# Fitting a nanobody to a Pantoea MmcQ/YjbR protein

The site on this MmcQ/YjbR family DNA-binding protein from Pantoea mixes greasy strands with loops rich in aspartate. A binder has to cover the nonpolar side chains while replacing the hydrogen bonds that nearby polar groups would otherwise make with water.

Target sequence: MTKTVTAILPGDVVQVINVDDKDDQANFRGDNGAVLSLPIVPYDVDGQQHHISIYSDDIPDERIKEAIRTGR

Starting nanobody (VHH): QVQLQESGGGLVQAGGSLRLSCVASGRTISNDLMVWFRQAPGKERKFVAAIQVGGTLYAESVKGRFTISRDNAKNTVHLQMNSLKPEDTAVYYCHSADFRSRRSYWGKGTQVTVSS

The predicted pose of the binder on its target:
């Protein structure tokens, strides 16, 4: 079973990935194959739960919602 | 009280080098995602480089010229900036993301000015 995670990486780069339902971290390749690991947390939009991985707690709520809705 | 203090900025001619430091106090940053941002006058803050255990990431405009590194013994992150260009002129900010507490911290910034 998988879940969809919307990630916002440094540089305001949005990725949408599918991971195992039991995963609590999402992994992203950086330069030279290095891996960045961000926690997967629940995020509610209009009563529907989503999963996000964001690089900073200072990302505005409106930006997070836009990333979920558009994938970018 | 958590504080991030940037240093190492200044005036340098194009083609020159600077090394920025971000020293943290009040918490250990060795497991944080540490990010350098920069902000030119009248512009949005832009990503420069990030470091976490296991990886680094660079903005396309700085790849090959800038290197982010961490000295855990000194609770410090560095940004080595080589082959500087006038467009690198900005205030450079250090940012720490603490995912366990879900808190983020910002330094006050250090000015980098690159003259042609």
């Amino acid at each position: 079973m998988t879940k969809t995670v919307t990630a916002i990486l440094p540089g305001d780069v949005v990725q949408v990935i599918n991971v195992d339902d039991k995963d609590d971290q999402a992994n992203f390749r950086g330069d030279n194959g290095a891996v960045l690991s961000l926690p997967i947390v629940p995020y509610d939009v209009d009563g529907q739960q989503h999963h996000i991985s964001i690089y900073s707690d200072d990302i505005p709520d409106e930006r997070i919602k836009e990333a979920i809705r558009t994938g970018r | 009280q958590v504080q991030l203090q940037e240093s190492g900025g200044g005036l340098v001619q194009a083609g020159g080098s600077l090394r920025l430091s971000c020293v943290a106090s009040g918490r250990t940053i060795s497991n944080d995602l540490m990010v350098w941002f920069r902000q030119a006058p009248g512009k949005e803050r832009k990503f420069v480089a990030a470091i976490q255990v296991g990886g680094t990431l660079y903005a396309e405009s700085v790849k090959g010229r800038f290197t982010i590194s961490r000295d855990n013994a000194k609770n410090t992150v560095h940004l080595q900036m080589n082959s500087l260009k006038p467009e690198d002129t900005a205030v450079y900010y250090c940012h720490s993301a603490d995912f366990r507490s879900r808190r983020s911290y910002w330094g006050k910034g250090t000015q980098v000015t690159v003259s042609s």

Numbering runs sequentially along each chain, with no antibody scheme. All structures and changes in binding are computational predictions, unconfirmed by experiment. Each design is built on and compared with the template, the best design so far. Substitutions are always in the binder.

## CDR2 and CDR3 along the target strands

The first design is G55I+R102P. Binder G55, in CDR2, only grazes target A34, V35 and L36, while R102, in CDR3, rests on target V41. The pair ranks far lower and yields no reliable pose. Isoleucine may crowd the strand or proline may distort CDR3, but their effects cannot be separated.

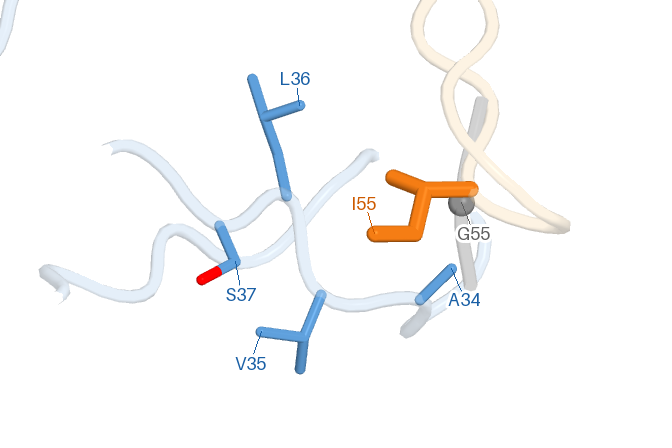
G55I beside target A34, V35, L36 and S37, with the old side chain gray, the new one orange and target residues blue. Here and below, any dashes link polar atoms that lie close in one sampled model; the text goes by what most predictions agree on, which may be fewer bonds.

S104T changes a CDR3 serine that hydrogen bonds to target S56 and the backbone of target D57. It ranks far lower, and the model cannot place the binder with confidence. Threonine keeps the hydroxyl, so its extra methyl may be awkward in this setting.

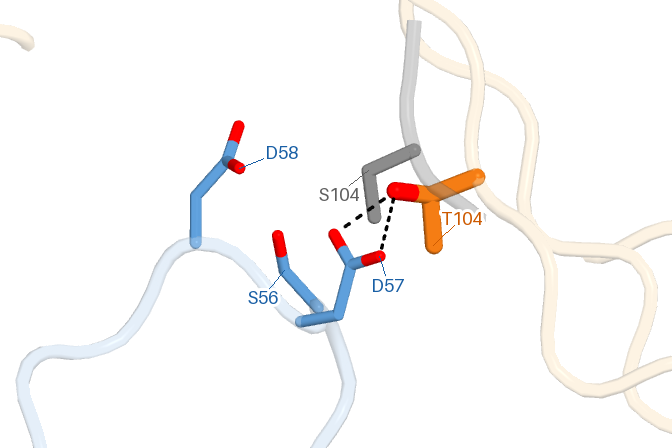
S104T with target S56, D57 and D58.

F99L replaces the CDR3 ring lying against target L38, P39 and Y55. The ranking is about the same, and the template stays. Leucine keeps target L38 and P39 but loses Y55, suggesting that a smaller hydrophobe can do much of this job.

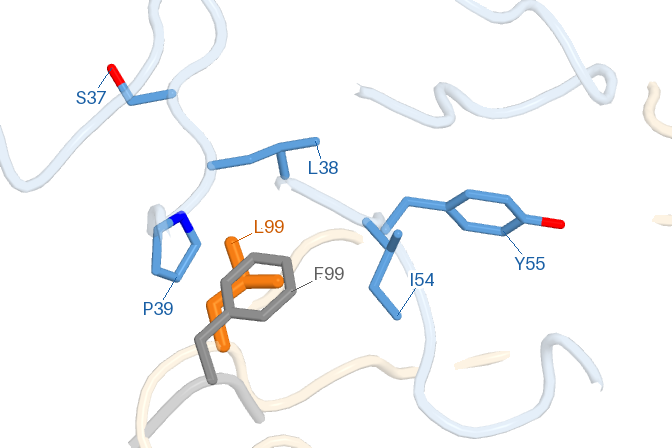
F99L among target L38, P39 and Y55.

G55V alters the glycine that skims target A34, V35 and L36. This design ranks level with the template and is not kept. Valine packs against all three, but binder L57 loses target L36, so the change may merely redistribute packing.

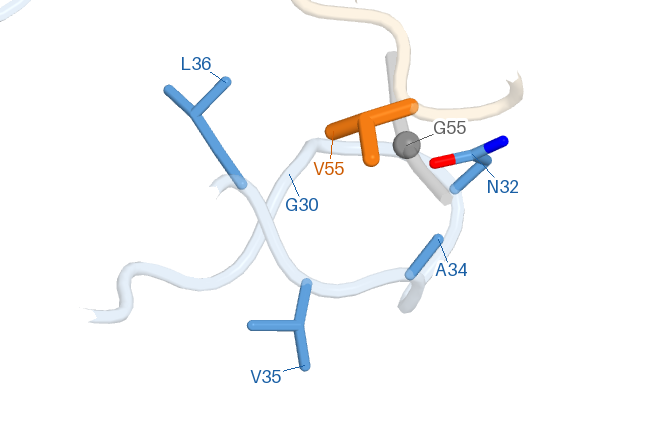
G55V beside target A34, V35 and L36.

In CDR2, Q52D replaces a glutamine that lies against target S37 and hydrogen bonds to its backbone. The design ranks far lower, with no dependable complex. Aspartate is shorter, cannot donate a hydrogen bond and adds charge against an acidic target, any of which could matter.

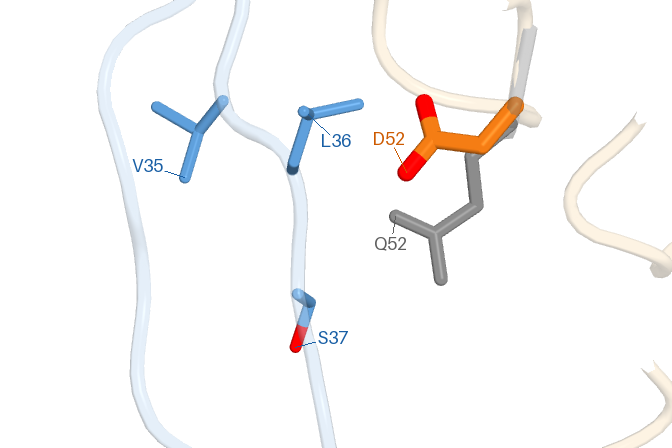
Q52D near target V35, L36 and S37.

## The acidic loops

Y58R changes a CDR2 tyrosine that leans on target D31 and hydrogen bonds to it through the main chain. It ranks higher and becomes the template. Arginine keeps that bond and forms a salt bridge with D31, which framework K63 gives up. Binder T56 also gains a hydrogen bond to D31. A positive side chain probably suits this carboxylate better than a ring does.

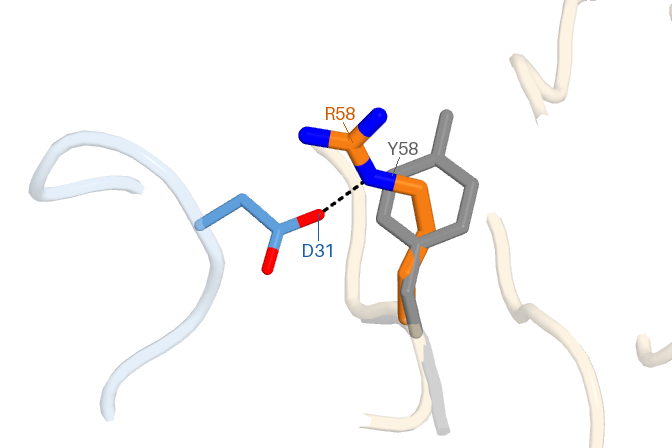
Y58R with target D31.

S104T is tried on this template, where the serine hydrogen bonds to target S56 and to D57, including its backbone. Again it ranks far lower. Threonine only rests against D57, and binder H95 loses packing with target S56. Hydrogen bonds lost without replacement are a plausible cause.

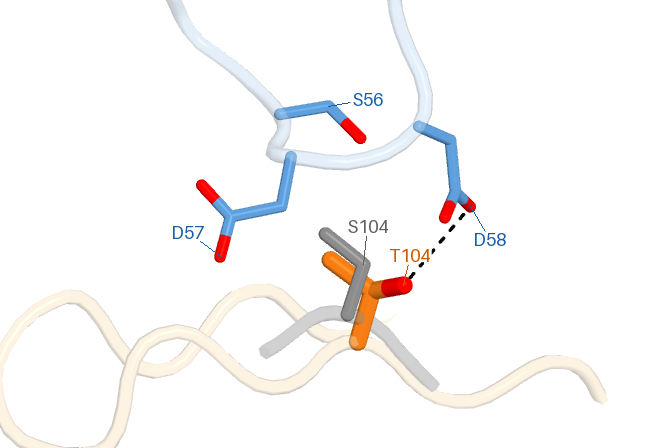
S104T beside target S56, D57 and D58.

S104K puts lysine in place of the same serine, with its bonds to target S56 and D57. This ranks far lower, and no trustworthy pose emerges. Despite the nearby aspartates, a long charged chain may not fit where a short hydroxyl does.

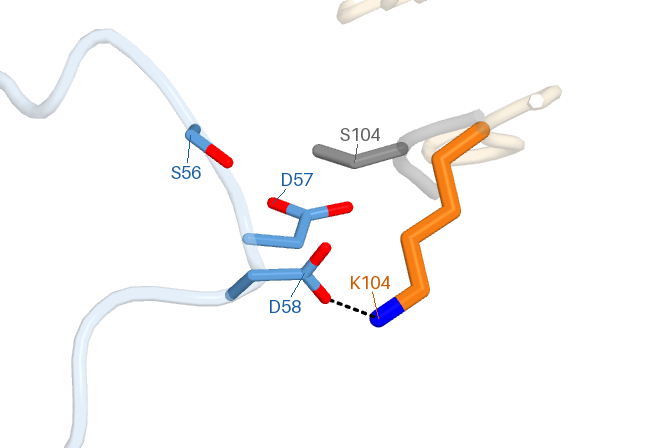
S104K with target S56, D57 and D58.

A97S changes a CDR3 alanine in faint contact with target Y55. The design ranks higher, so S97 joins R58 in the template. The serine hydrogen bonds to the backbone of target Y55, apparently satisfying a polar group with little added bulk and no disturbance elsewhere.

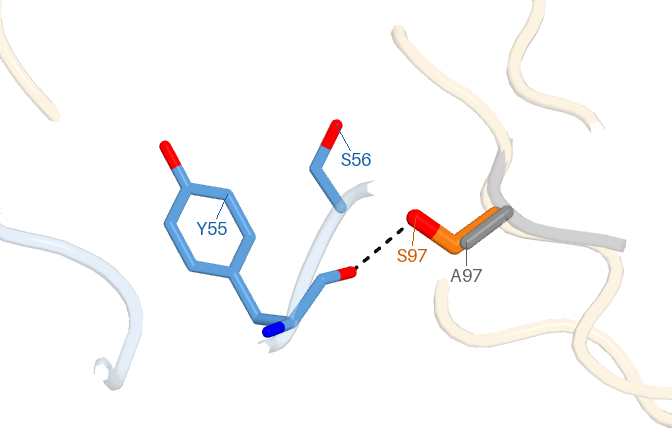
A97S next to target Y55 and S56.

## The patch around target L36

G55Y places an aromatic ring where glycine just brushes target A34, V35 and L36. It ranks far lower. The tyrosine covers these residues and reaches target R29 and G30, but binder Q52 loses its bond to target S37 and binder L57 loses target L36. The ring seems to win its contacts by displacing its neighbors.

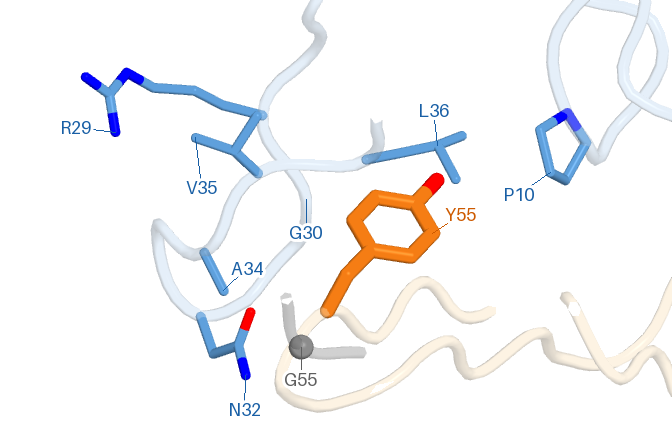
G55Y among target R29, G30, A34, V35 and L36.

L57T shortens the CDR2 leucine that sits against target L36. The result ranks far lower. Threonine still touches L36, and some hydrogen bonds appear elsewhere while binder R102 leaves target V41. The contacts give no clear explanation, although a small polar residue may suit this greasy spot poorly.

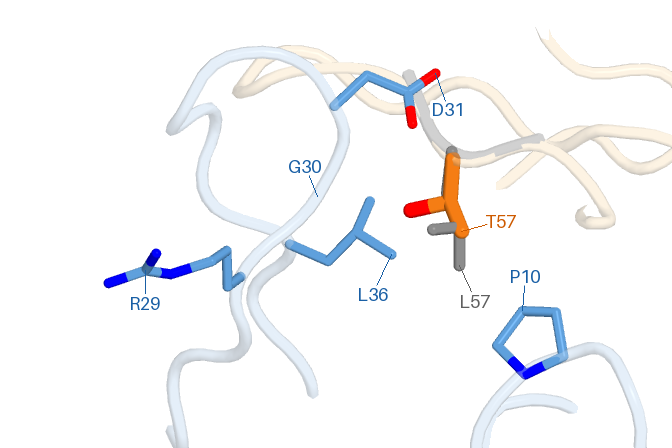
L57T near target P10, G30 and L36.

L57F+R102K changes both the leucine on target L36 and the arginine on target V41. Together they rank far lower. Phenylalanine spreads over target G30, A34, V35 and L36, while lysine leaves V41 and scarcely reaches target D57. Either crowding in CDR2 or lost CDR3 packing could be responsible.

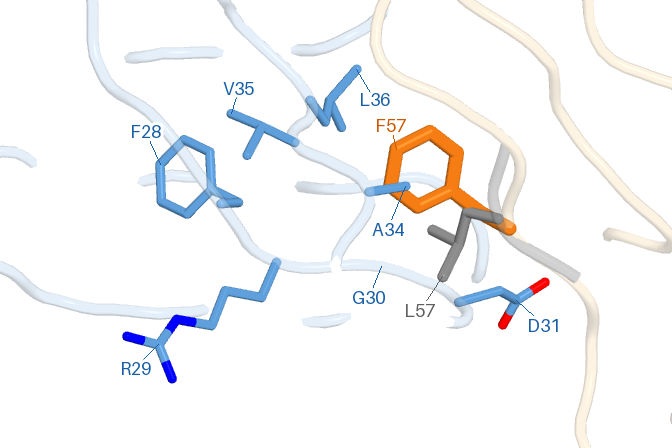
L57F among target G30, D31, A34, V35 and L36.

G55D+F99G alters the glycine near target A34, V35 and L36 and the ring on target L38, P39 and Y55. This combination ranks far lower. Aspartate meets A34 and V35, the new glycine hardly touches P39, and binder S104 loses its bonds to target S56 and D57. Charge against a nonpolar surface and the missing ring are both plausible costs, but neither is isolated.

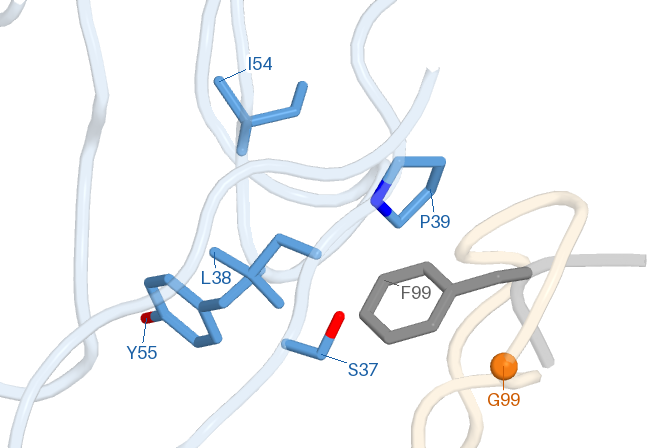
F99G beside target L38, P39 and Y55.

## From target N32 to D58

G55A+S104T pairs a change at the glycine skimming target A34, V35 and L36 with one at the serine bonded to target S56 and the D57 backbone. It ranks higher, and both substitutions enter the template. Alanine packs against all three strand residues, and the backbones of binder G54 and T56 gain hydrogen bonds to target N32. Threonine lies against target D57 and D58 and hydrogen bonds to D58.

S104T alone ranked far lower on earlier templates, so its effect may depend on context. Binder A55 and S97 are both present this time, and the threonine has a new bonding partner. Neither substitution can take the credit alone.

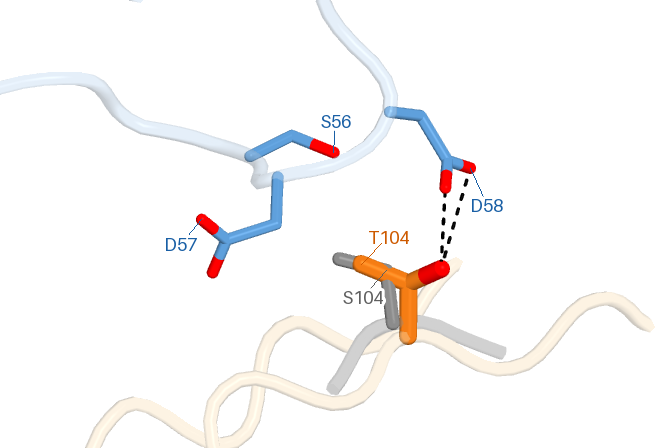
S104T against target S56, D57 and D58.

G54K+H95D changes a CDR2 glycine whose backbone bonds to target N32 and a CDR3 histidine bonded to target S56. The pair ranks far lower. Lysine preserves the N32 bond, but aspartate finds no lasting partner, and binder T104 loses target D57 and its bond to D58. Repulsion from the acidic loop is a likely contributor, though the lysine may also cost something.

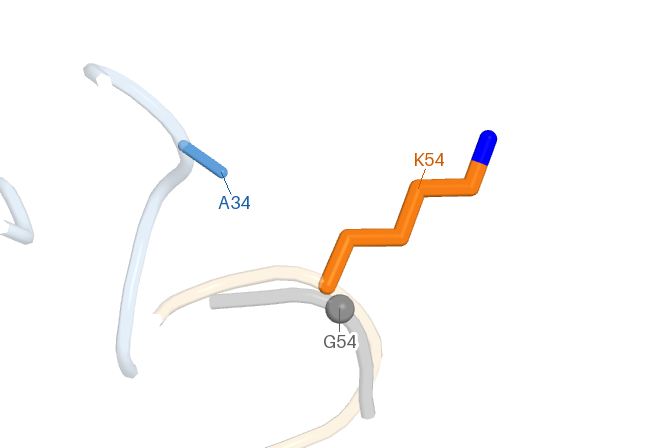
G54K near target A34.

## The center of the face and target D31

L33F enlarges the CDR1 leucine resting on target Y55. Its rank is essentially unchanged, so leucine stays. The ring adds target P10 and L36, but binder A50 loses P10, which may offset the gain.

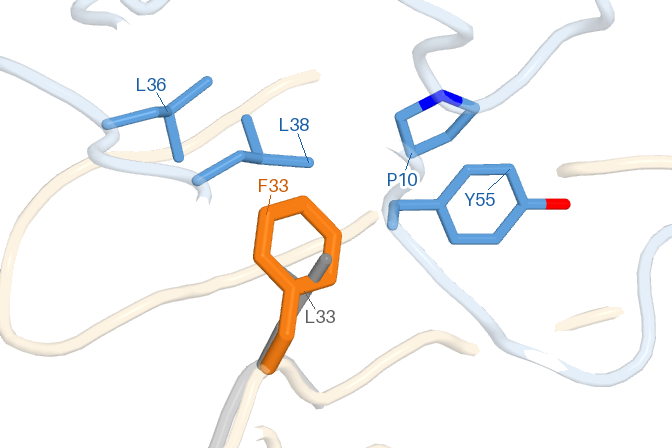
L33F among target P10, L36, L38 and Y55.

R58K swaps the arginine that holds target D31 by a salt bridge and a main-chain hydrogen bond. The design ranks about even, and arginine is retained. Lysine keeps only the main-chain bond, binder T56 loses a hydrogen bond to D31, and binder K63 resumes the salt bridge. That handover may explain why so little changes.

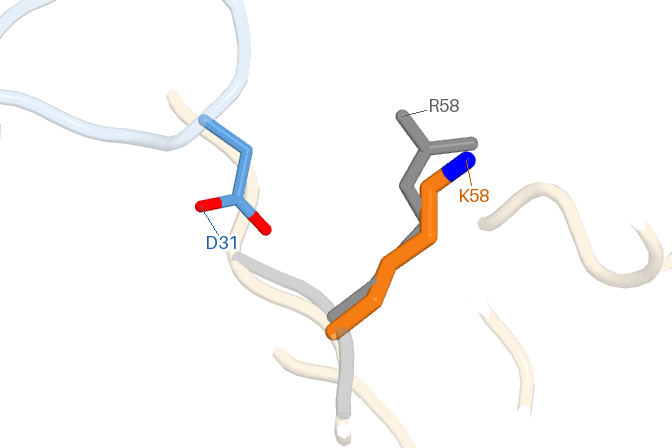
R58K with target D31.

## The assembled interface

The best design overall is G55A+Y58R+A97S+S104T. It ranks far higher than the starting nanobody, and its predicted interface is confident.

Final sequence: QVQLQESGGGLVQAGGSLRLSCVASGRTISNDLMVWFRQAPGKERKFVAAIQVGATLRAESVKGRFTISRDNAKNTVHLQMNSLKPEDTAVYYCHSSDFRSRRTYWGKGTQVTVSS

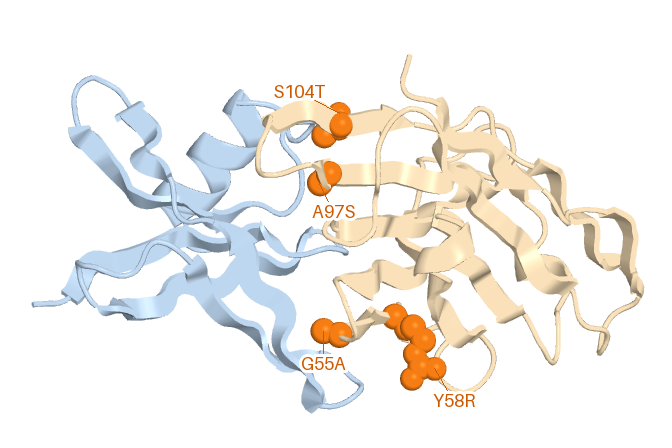
The whole final complex, with the target pale blue, the binder pale orange and side chains that differ from the start as orange spheres.

## What the target wants

The predictions favor moderate hydrophobes on the nonpolar surface. Binder L33 and F37 cover target Y55, F47 and A50 cover target P10, and L57 covers target L36. Binder position 99 accepts phenylalanine or leucine against target L38 and P39. Binder position 55 appears to suit a small residue: alanine features in the best design, valine is neutral and tyrosine ranks far lower.

At the polar edges, they favor well-placed hydrogen bond partners. Binder Q52 and S97 reach the backbones of target S37 and Y55, while binder H95 and W106 bond to target S56 and D58. Target D31 is best served by arginine or lysine at binder position 58. Binder position 104 favors a short hydroxyl side chain, with threonine succeeding only alongside binder A55 and S97.

Avoid aspartate at binder position 52, threonine at 57 and lysine at 104. Aspartate at 55 or 95, glycine at 99 and changes to R102 are also suspect, though they appear only in pairs. Extra contacts that displace existing ones bring no predicted gain in binding.